Target, a winged helix-turn-helix domain-containing protein from Bacteroidales: MDKEQIGELAGIIWRTLNEKGKLSFEALLHETMLDSESVSTAIGWLAREDKIRFDEQNGITAFYVYHERYY

Starting antibody Fv: VH: EVQLVESGGGLVQPGGSLRLSCAASEFTLSIFPMSWVRQAPGKGLEWVSVINNNGNTNYADSVKGRFTISRDNSKNTLYLQMNSLRAEDTGVYYCARANRILGFYWGQGTLVTVSS VL: DIQMTQSPSSLSASVGDRVTITCQASQDISSYLNWYQQKPGKAPKLLIFDASRLQTGVPSRFSASGSGTDFTFTISSLQPEDIATYYCHQLDEIPYTFGQGTRLEIK

Structure prediction before any mutation:
């Protein structure tokens, strides 16, 4: 898996979160039909680029698109 | 722009075989779930098969044991090997990039006719 | 297998009419339902995803709602270019079944 492929996966994960809202890791696997390695890698990429935020409730981490709601 | 182009359709006799191809451009086919969907003339859409990015496959019961979905990552191409073809397999075959939420992104289809 | 039942199978309406198509799943599929438009000789085109979300570039006269087993697709003011067959499609579980289609005509 190279950088271009990671970027393609990140694009799909970002768009899924953008349309569906906050989702857990397990929900992302289900919603995107992608395997665990692909979702984890895309999340790492998006987090590094500051495109998503992490939220934790009851021990479950969820992800959401950081948005211009205040912009 | 992202495109899917199917090819390999044609006329074949019952019991025959045919391999369909779907060439992807502007995206890496092997990292996404890919699917085949068919449509008999004048009829509705029927899901045929999926291959996940980890290589796991699933098939509709109507084609299990006769059809095989596969891909060649070096050619960025999806395949459907169709064996033991029957008249009811006649139709337009679409390949699609699959996503449970965002939906299917479709090619334009290739016609398969199974007739004596 | 999840059966998807569309109603009606065909429909005639005038330009400007409100058109409603329904889709019923044989079991709870949450929101994993899409609506496609297919014109003769063309591939299906995604209109609605996740039961109610409008795909980018699709006119706002198209809308949809529902969850669970009962889903509704609406064209608020029918236009001549909306002549097509419409399909619902569930992606909850394999096989990913389609409704039988609704053929829409302008009278």

The site comprised a helical stretch from Gln5 to Lys20 and a neighboring segment from His30 to Ser38, which included the Met33–Leu34–Asp35 loop. Antibody residues are marked HC (heavy chain) or LC (light chain) and numbered sequentially along each chain; unmarked residues belong to the target. All structures were computed, and each change in binding reflects how a structure prediction model rated the interface, with nothing measured. Each variant was built on the parent, the best design up to that point.

The first variant, HC p.Arg100Ser/LC p.Tyr96Asn, was predicted to diminish binding sharply. HC Arg100 had hydrogen-bonded to His30 and lain against His30, Glu31 and Met33, while LC Tyr96 also touched Met33. The variant could not be placed reliably on the target. Two small polar side chains probably left too little cover for the hydrophobic methionine.

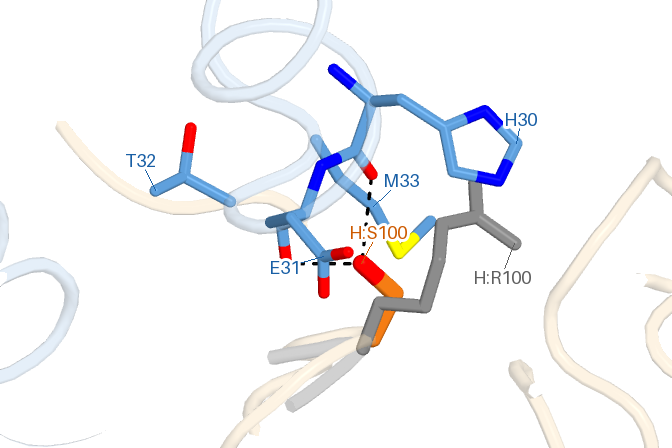
HC p.Arg100Ser, with the old side chain in gray, the new one in orange, and target His30, Glu31, Thr32 and Met33 in blue. Dashes in these pictures mark polar contacts in a single prediction; the text goes by what most predictions agree on, which may be fewer bonds.

HC p.Thr28Arg/LC p.Gln55Lys was expected to reduce affinity. In CDR-H1, HC Arg28 formed salt bridges with Asp2 and Glu4 but gave up the threonine's hydrogen bonds to Glu8, and HC Phe32 also lost Glu8. LC Gln55 had only grazed Arg15, and the lysine found no stable partner. The new charge pairs apparently did not repay these losses.

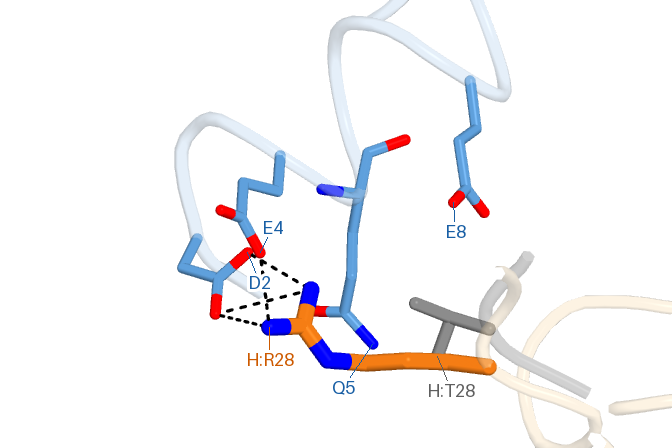
HC p.Thr28Arg with target Asp2, Glu4, Gln5 and Glu8.

HC p.Ile101Val/LC p.Arg53Lys was predicted to boost binding and became the parent. In CDR-H3, the smaller HC Val101 retained the packing against Lys20 and Glu31. In CDR-L2, LC Lys53 stayed against Glu19, trading the arginine's salt bridge for a hydrogen bond to that residue's backbone. HC Arg100 lost its backbone hydrogen bond with Glu31. These contacts did not clearly explain the gain.

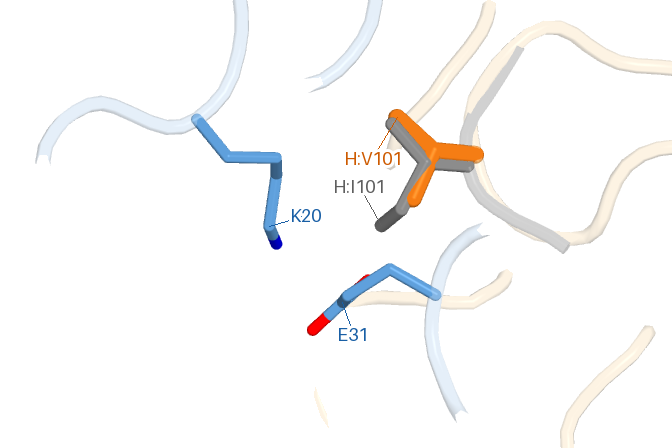
HC p.Ile101Val with target Lys20 and Glu31.

With HC p.Asn53Ser/HC p.Arg100Ile, affinity was expected to be greatly reduced. HC Asn53, in CDR-H2, had touched Leu34 and hydrogen-bonded to Ser38 and the Asp35 backbone; the shorter serine kept only the Asp35 bond. HC Ile100 preserved the arginine's packing and restored the backbone bond with Glu31, but lost the hydrogen bond to the His30 backbone. Polar reach may have mattered at either position.

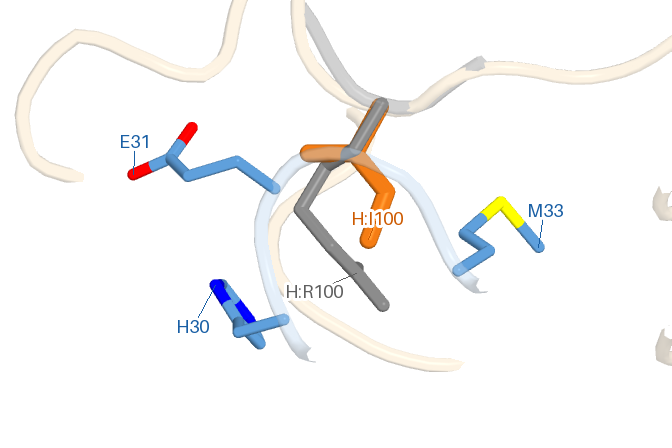
HC p.Arg100Ile with target His30, Glu31 and Met33.

The variant HC p.Pro33Ser/LC p.Asp50Trp was predicted to diminish binding severely. In the parent, HC Pro33 rested on Met33 and LC Asp50 formed a salt bridge with Lys20. No dependable model of the new complex emerged, but serine offers less nonpolar surface, and tryptophan puts neutral bulk where a charge pair had been.

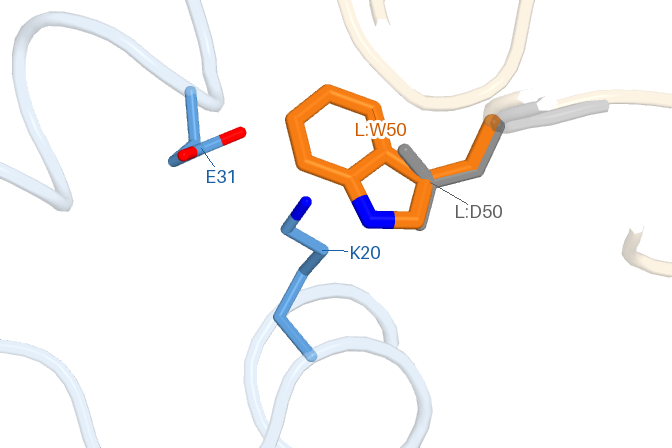
LC p.Asp50Trp laid onto the parent's pose, with target Lys20 and Glu31.

HC p.Ile31Val/HC p.Phe32Tyr was expected to enhance affinity, and both mutations were carried forward. HC Val31 still touched Gln5 and Leu9, and HC Tyr32 still lay on Ile12, but neither position packed against Glu8 any longer. Keeping the helix's hydrophobic residues covered while drawing nonpolar groups away from a carboxylate may have helped, although neither mutation was tested alone.

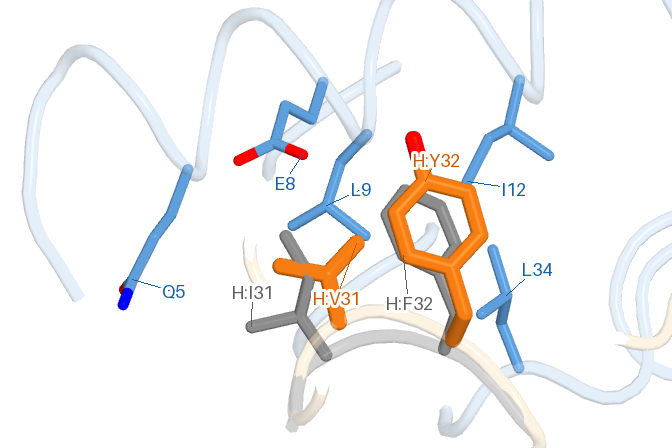
HC p.Ile31Val/HC p.Phe32Tyr with target Gln5, Glu8, Leu9, Ile12 and Leu34.

For HC p.Asn53Asp/LC p.Lys53His, the prediction was strongly diminished binding. HC Asp53 retained the asparagine's hydrogen bonds but brought a negative charge close to Asp35. LC His53 kept the bond to the Glu19 backbone without the lysine's packing. Repulsion from Asp35 was a plausible cause, perhaps compounded by the looser contact at Glu19.

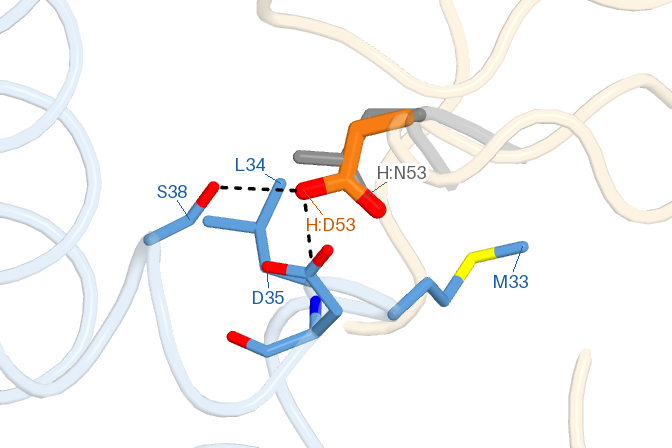
HC p.Asn53Asp with target Met33, Leu34, Asp35 and Ser38.

HC p.Tyr32Phe/HC p.Asn54Asp was expected to reduce affinity. HC Phe32 stayed on Ile12 and again pressed against Glu8, while HC Asp54 touched Asp35 as the asparagine had. No packing was lost, so the cost may have lain in chemistry: a nonpolar ring beside one target acid and a carboxylate beside another.

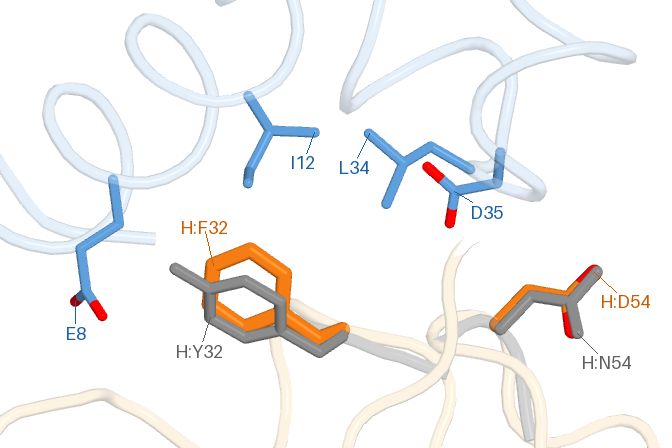
HC p.Tyr32Phe/HC p.Asn54Asp with target Glu8, Ile12, Leu34 and Asp35.

Next came HC p.Val31Ile/HC p.Tyr32Ile, which was predicted to diminish binding. HC Ile31 added Glu8 to the valine's contacts, whereas HC Ile32 merely brushed Ile12 and Leu34. A short, branched side chain seemed unable to cover Ile12 as the aromatic ring had.

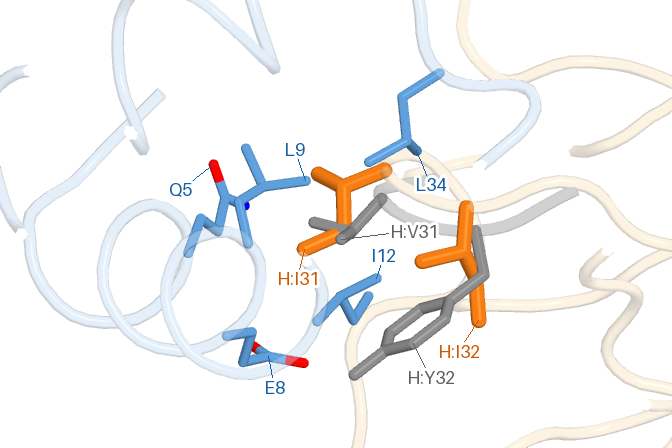
HC p.Val31Ile/HC p.Tyr32Ile with target Gln5, Glu8, Leu9, Ile12 and Leu34.

Under HC p.Thr28Arg/LC p.Asp50Asn, expected affinity was reduced. HC Arg28 again paired with Asp2 and Glu4, this time keeping the backbone hydrogen bond to Glu8 but not the one from threonine's hydroxyl. Neutral LC Asn50 lost the Lys20 salt bridge and scarcely reached the target, and LC Lys53 lost its bond to the Glu19 backbone. New hydrogen bonds from HC Ser30 to Gln5 and HC Tyr32 to Glu8 apparently could not compensate.

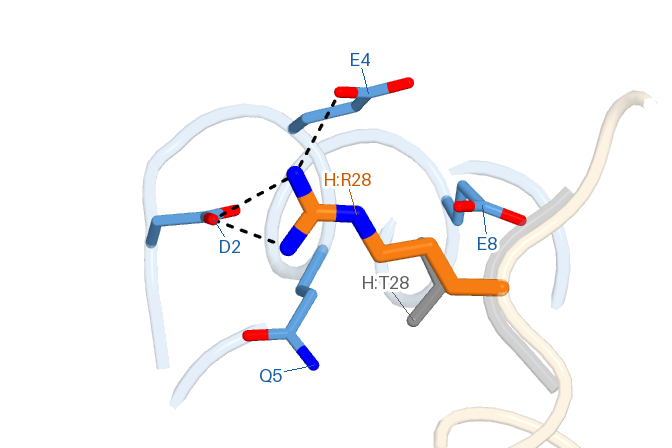
HC p.Thr28Arg with target Asp2, Glu4, Gln5 and Glu8.

HC p.Val31Ile/LC p.Lys53Arg, a return to two starting residues, was predicted to diminish binding markedly. HC Ile31 touched Glu8 again, and HC Tyr32 gained a hydrogen bond to it. LC Arg53 kept the bond to the Glu19 backbone and replaced the lysine's packing with a salt bridge. The contacts did not account for so large a loss, a reminder that an added polar interaction need not improve a prediction.

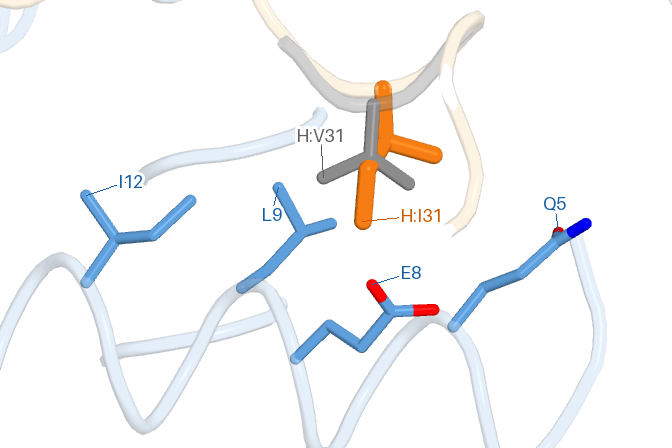
HC p.Val31Ile with target Gln5, Glu8, Leu9 and Ile12.

HC p.Phe27Val/HC p.Arg100Tyr was expected to reduce affinity greatly. Its placement on the target was too uncertain to assign contacts. HC Phe27 had only skimmed Glu8, whereas HC Arg100 had spanned His30, Glu31 and Met33. A rigid ring may have fitted that surface poorly, though removing HC Phe27 could also have disturbed the shape of CDR-H1.

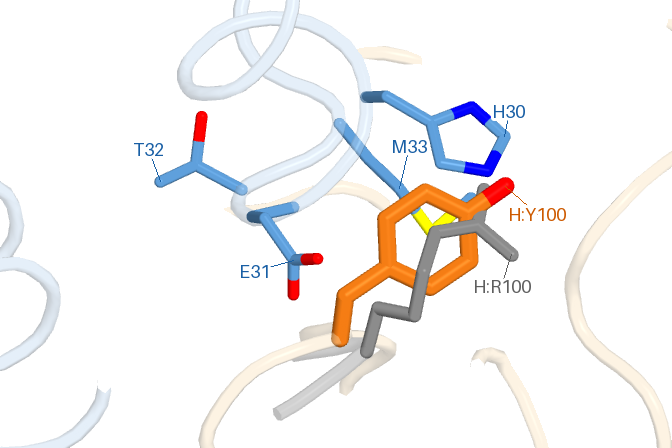
HC p.Arg100Tyr with target His30, Glu31, Thr32 and Met33.

With HC p.Phe27Leu/HC p.Tyr32Asp, predicted binding was much diminished. HC Leu27 remained as peripheral as the phenylalanine. HC Asp32 lost the ring's contact with Ile12 and set a negative charge near Glu8, probably a double penalty. HC Ser30 gained a bond to Gln5 and HC Val31 reached Glu8, without rescuing the variant.

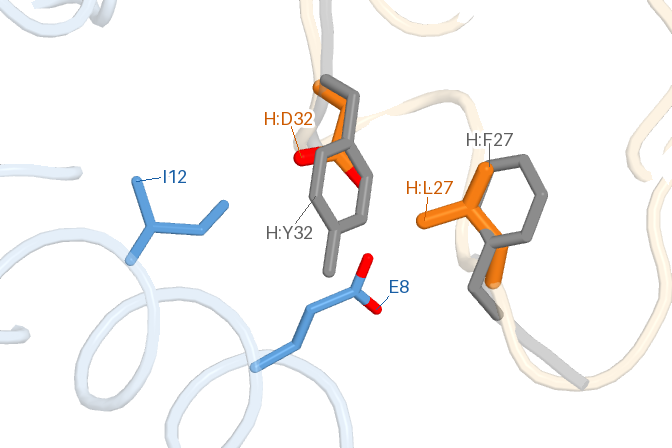
HC p.Phe27Leu/HC p.Tyr32Asp with target Glu8 and Ile12.

The pair HC p.Tyr32Phe/LC p.Tyr32Ser was expected to reduce affinity steeply. HC Phe32 once more touched Glu8 as well as Ile12. In CDR-L1, LC Tyr32 had lain against His30 and Glu31 and hydrogen-bonded to the latter, while serine made no lasting contact. Losing that ring and its hydroxyl likely contributed, despite new contacts from HC Ala98 to Met33 and from the HC Arg100 backbone to Glu31.

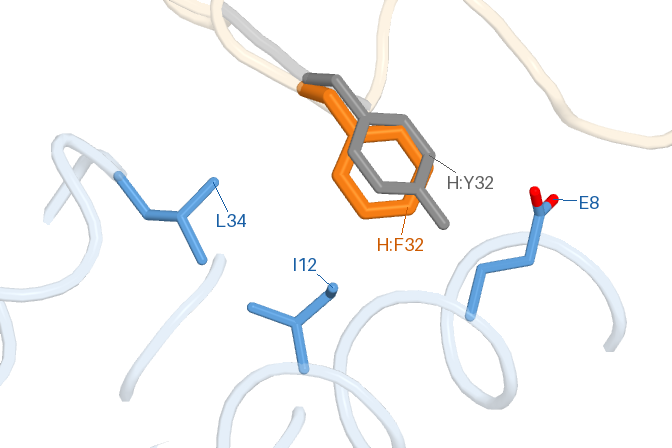
HC p.Tyr32Phe with target Glu8, Ile12 and Leu34.

LC p.Tyr32Thr/LC p.Phe49Leu was predicted to diminish binding substantially. LC Thr32 let go of His30 and Glu31, and LC Leu49 lost the framework phenylalanine's contact with Glu19. The antibody shifted, gaining heavy-chain contacts along the Met33–Asp35 loop while HC Thr28 left Gln5 and Glu8. The light-chain rings may therefore have helped set the orientation of the whole Fv.

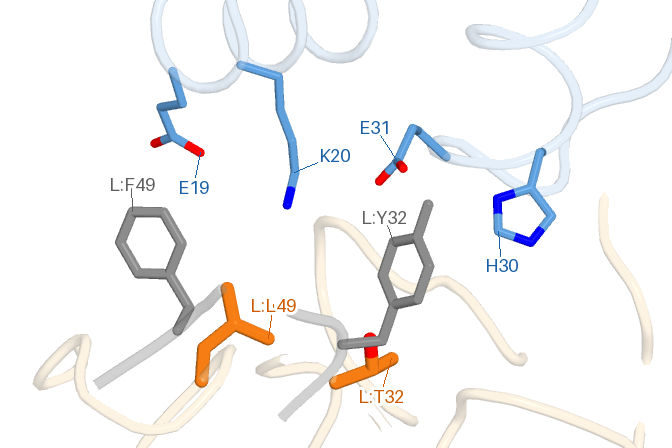
LC p.Tyr32Thr/LC p.Phe49Leu with target Glu19, Lys20, His30 and Glu31.

For HC p.Phe27Asn/LC p.Phe49His, a large reduction in affinity was expected. HC Asn27 hydrogen-bonded to Glu4, and LC His49 exchanged packing on Glu19 for a hydrogen bond. However, HC Thr28 lost its hold on Gln5 and Glu8, and HC Glu26 came near the like-charged Glu8. This suggested that HC Phe27 supported the loop's conformation despite hardly meeting the target.

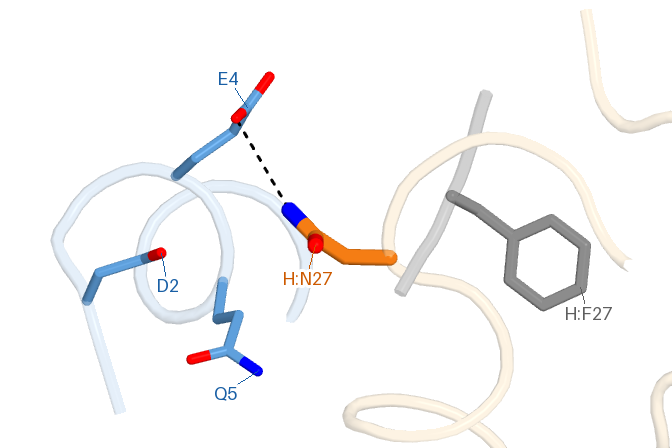
HC p.Phe27Asn, with the parent laid onto the variant's pose, beside target Asp2, Glu4 and Gln5.

The best design overall carried HC p.Ile31Val/HC p.Phe32Tyr/HC p.Ile101Val/LC p.Arg53Lys: VH: EVQLVESGGGLVQPGGSLRLSCAASEFTLSVYPMSWVRQAPGKGLEWVSVINNNGNTNYADSVKGRFTISRDNSKNTLYLQMNSLRAEDTGVYYCARANRVLGFYWGQGTLVTVSS VL: DIQMTQSPSSLSASVGDRVTITCQASQDISSYLNWYQQKPGKAPKLLIFDASKLQTGVPSRFSASGSGTDFTFTISSLQPEDIATYYCHQLDEIPYTFGQGTRLEIK

Together, these conservative mutations were predicted to boost binding greatly over the starting Fv, with moderate confidence in the modelled interface.

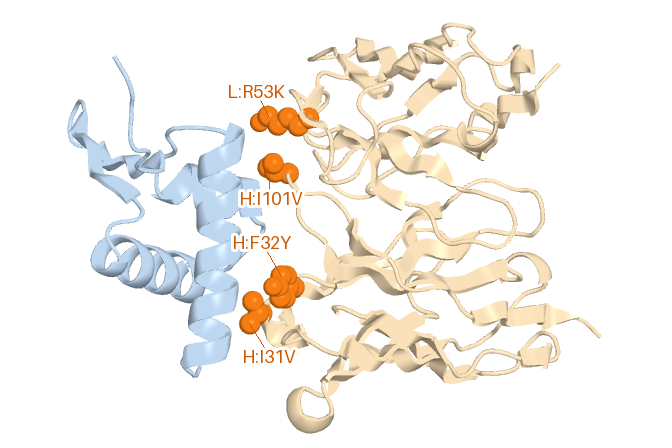
The final complex, with the target in pale blue, the antibody in pale orange and the side chains that differ from the start as orange spheres.

Because mutations came in pairs, preferences at single positions remained inferences. Along the target's Gln5–Ile12 face, the predictions favored a threonine at HC 28 to hydrogen-bond with Glu8, a compact valine at HC 31 against Gln5 and Leu9, and an aromatic residue, preferably tyrosine, at HC 32 over Ile12. Farther along, they favored HC Leu102 against Arg15, LC Phe49 and LC Lys53 at Glu19, and the small hydrophobic HC Val101 with acidic LC Asp50 at Lys20. The His30–Met33 segment was best served by the long, hydrogen-bonding HC Arg100 and the ring and hydroxyl of LC Tyr32, with HC Pro33 and LC Tyr96 covering Met33. Neutral amides at HC 53 and HC 54 suited the surroundings of Asp35.

The predictions disfavored variants that put acids beside Glu8 or Asp35, shrank the interface aromatics, removed the charge partner of Lys20, or replaced HC Arg100 or HC Phe27. They also favored keeping the threonine's hydrogen bonds at Glu8 over reaching for salt bridges with Asp2 and Glu4 at the edge of the site.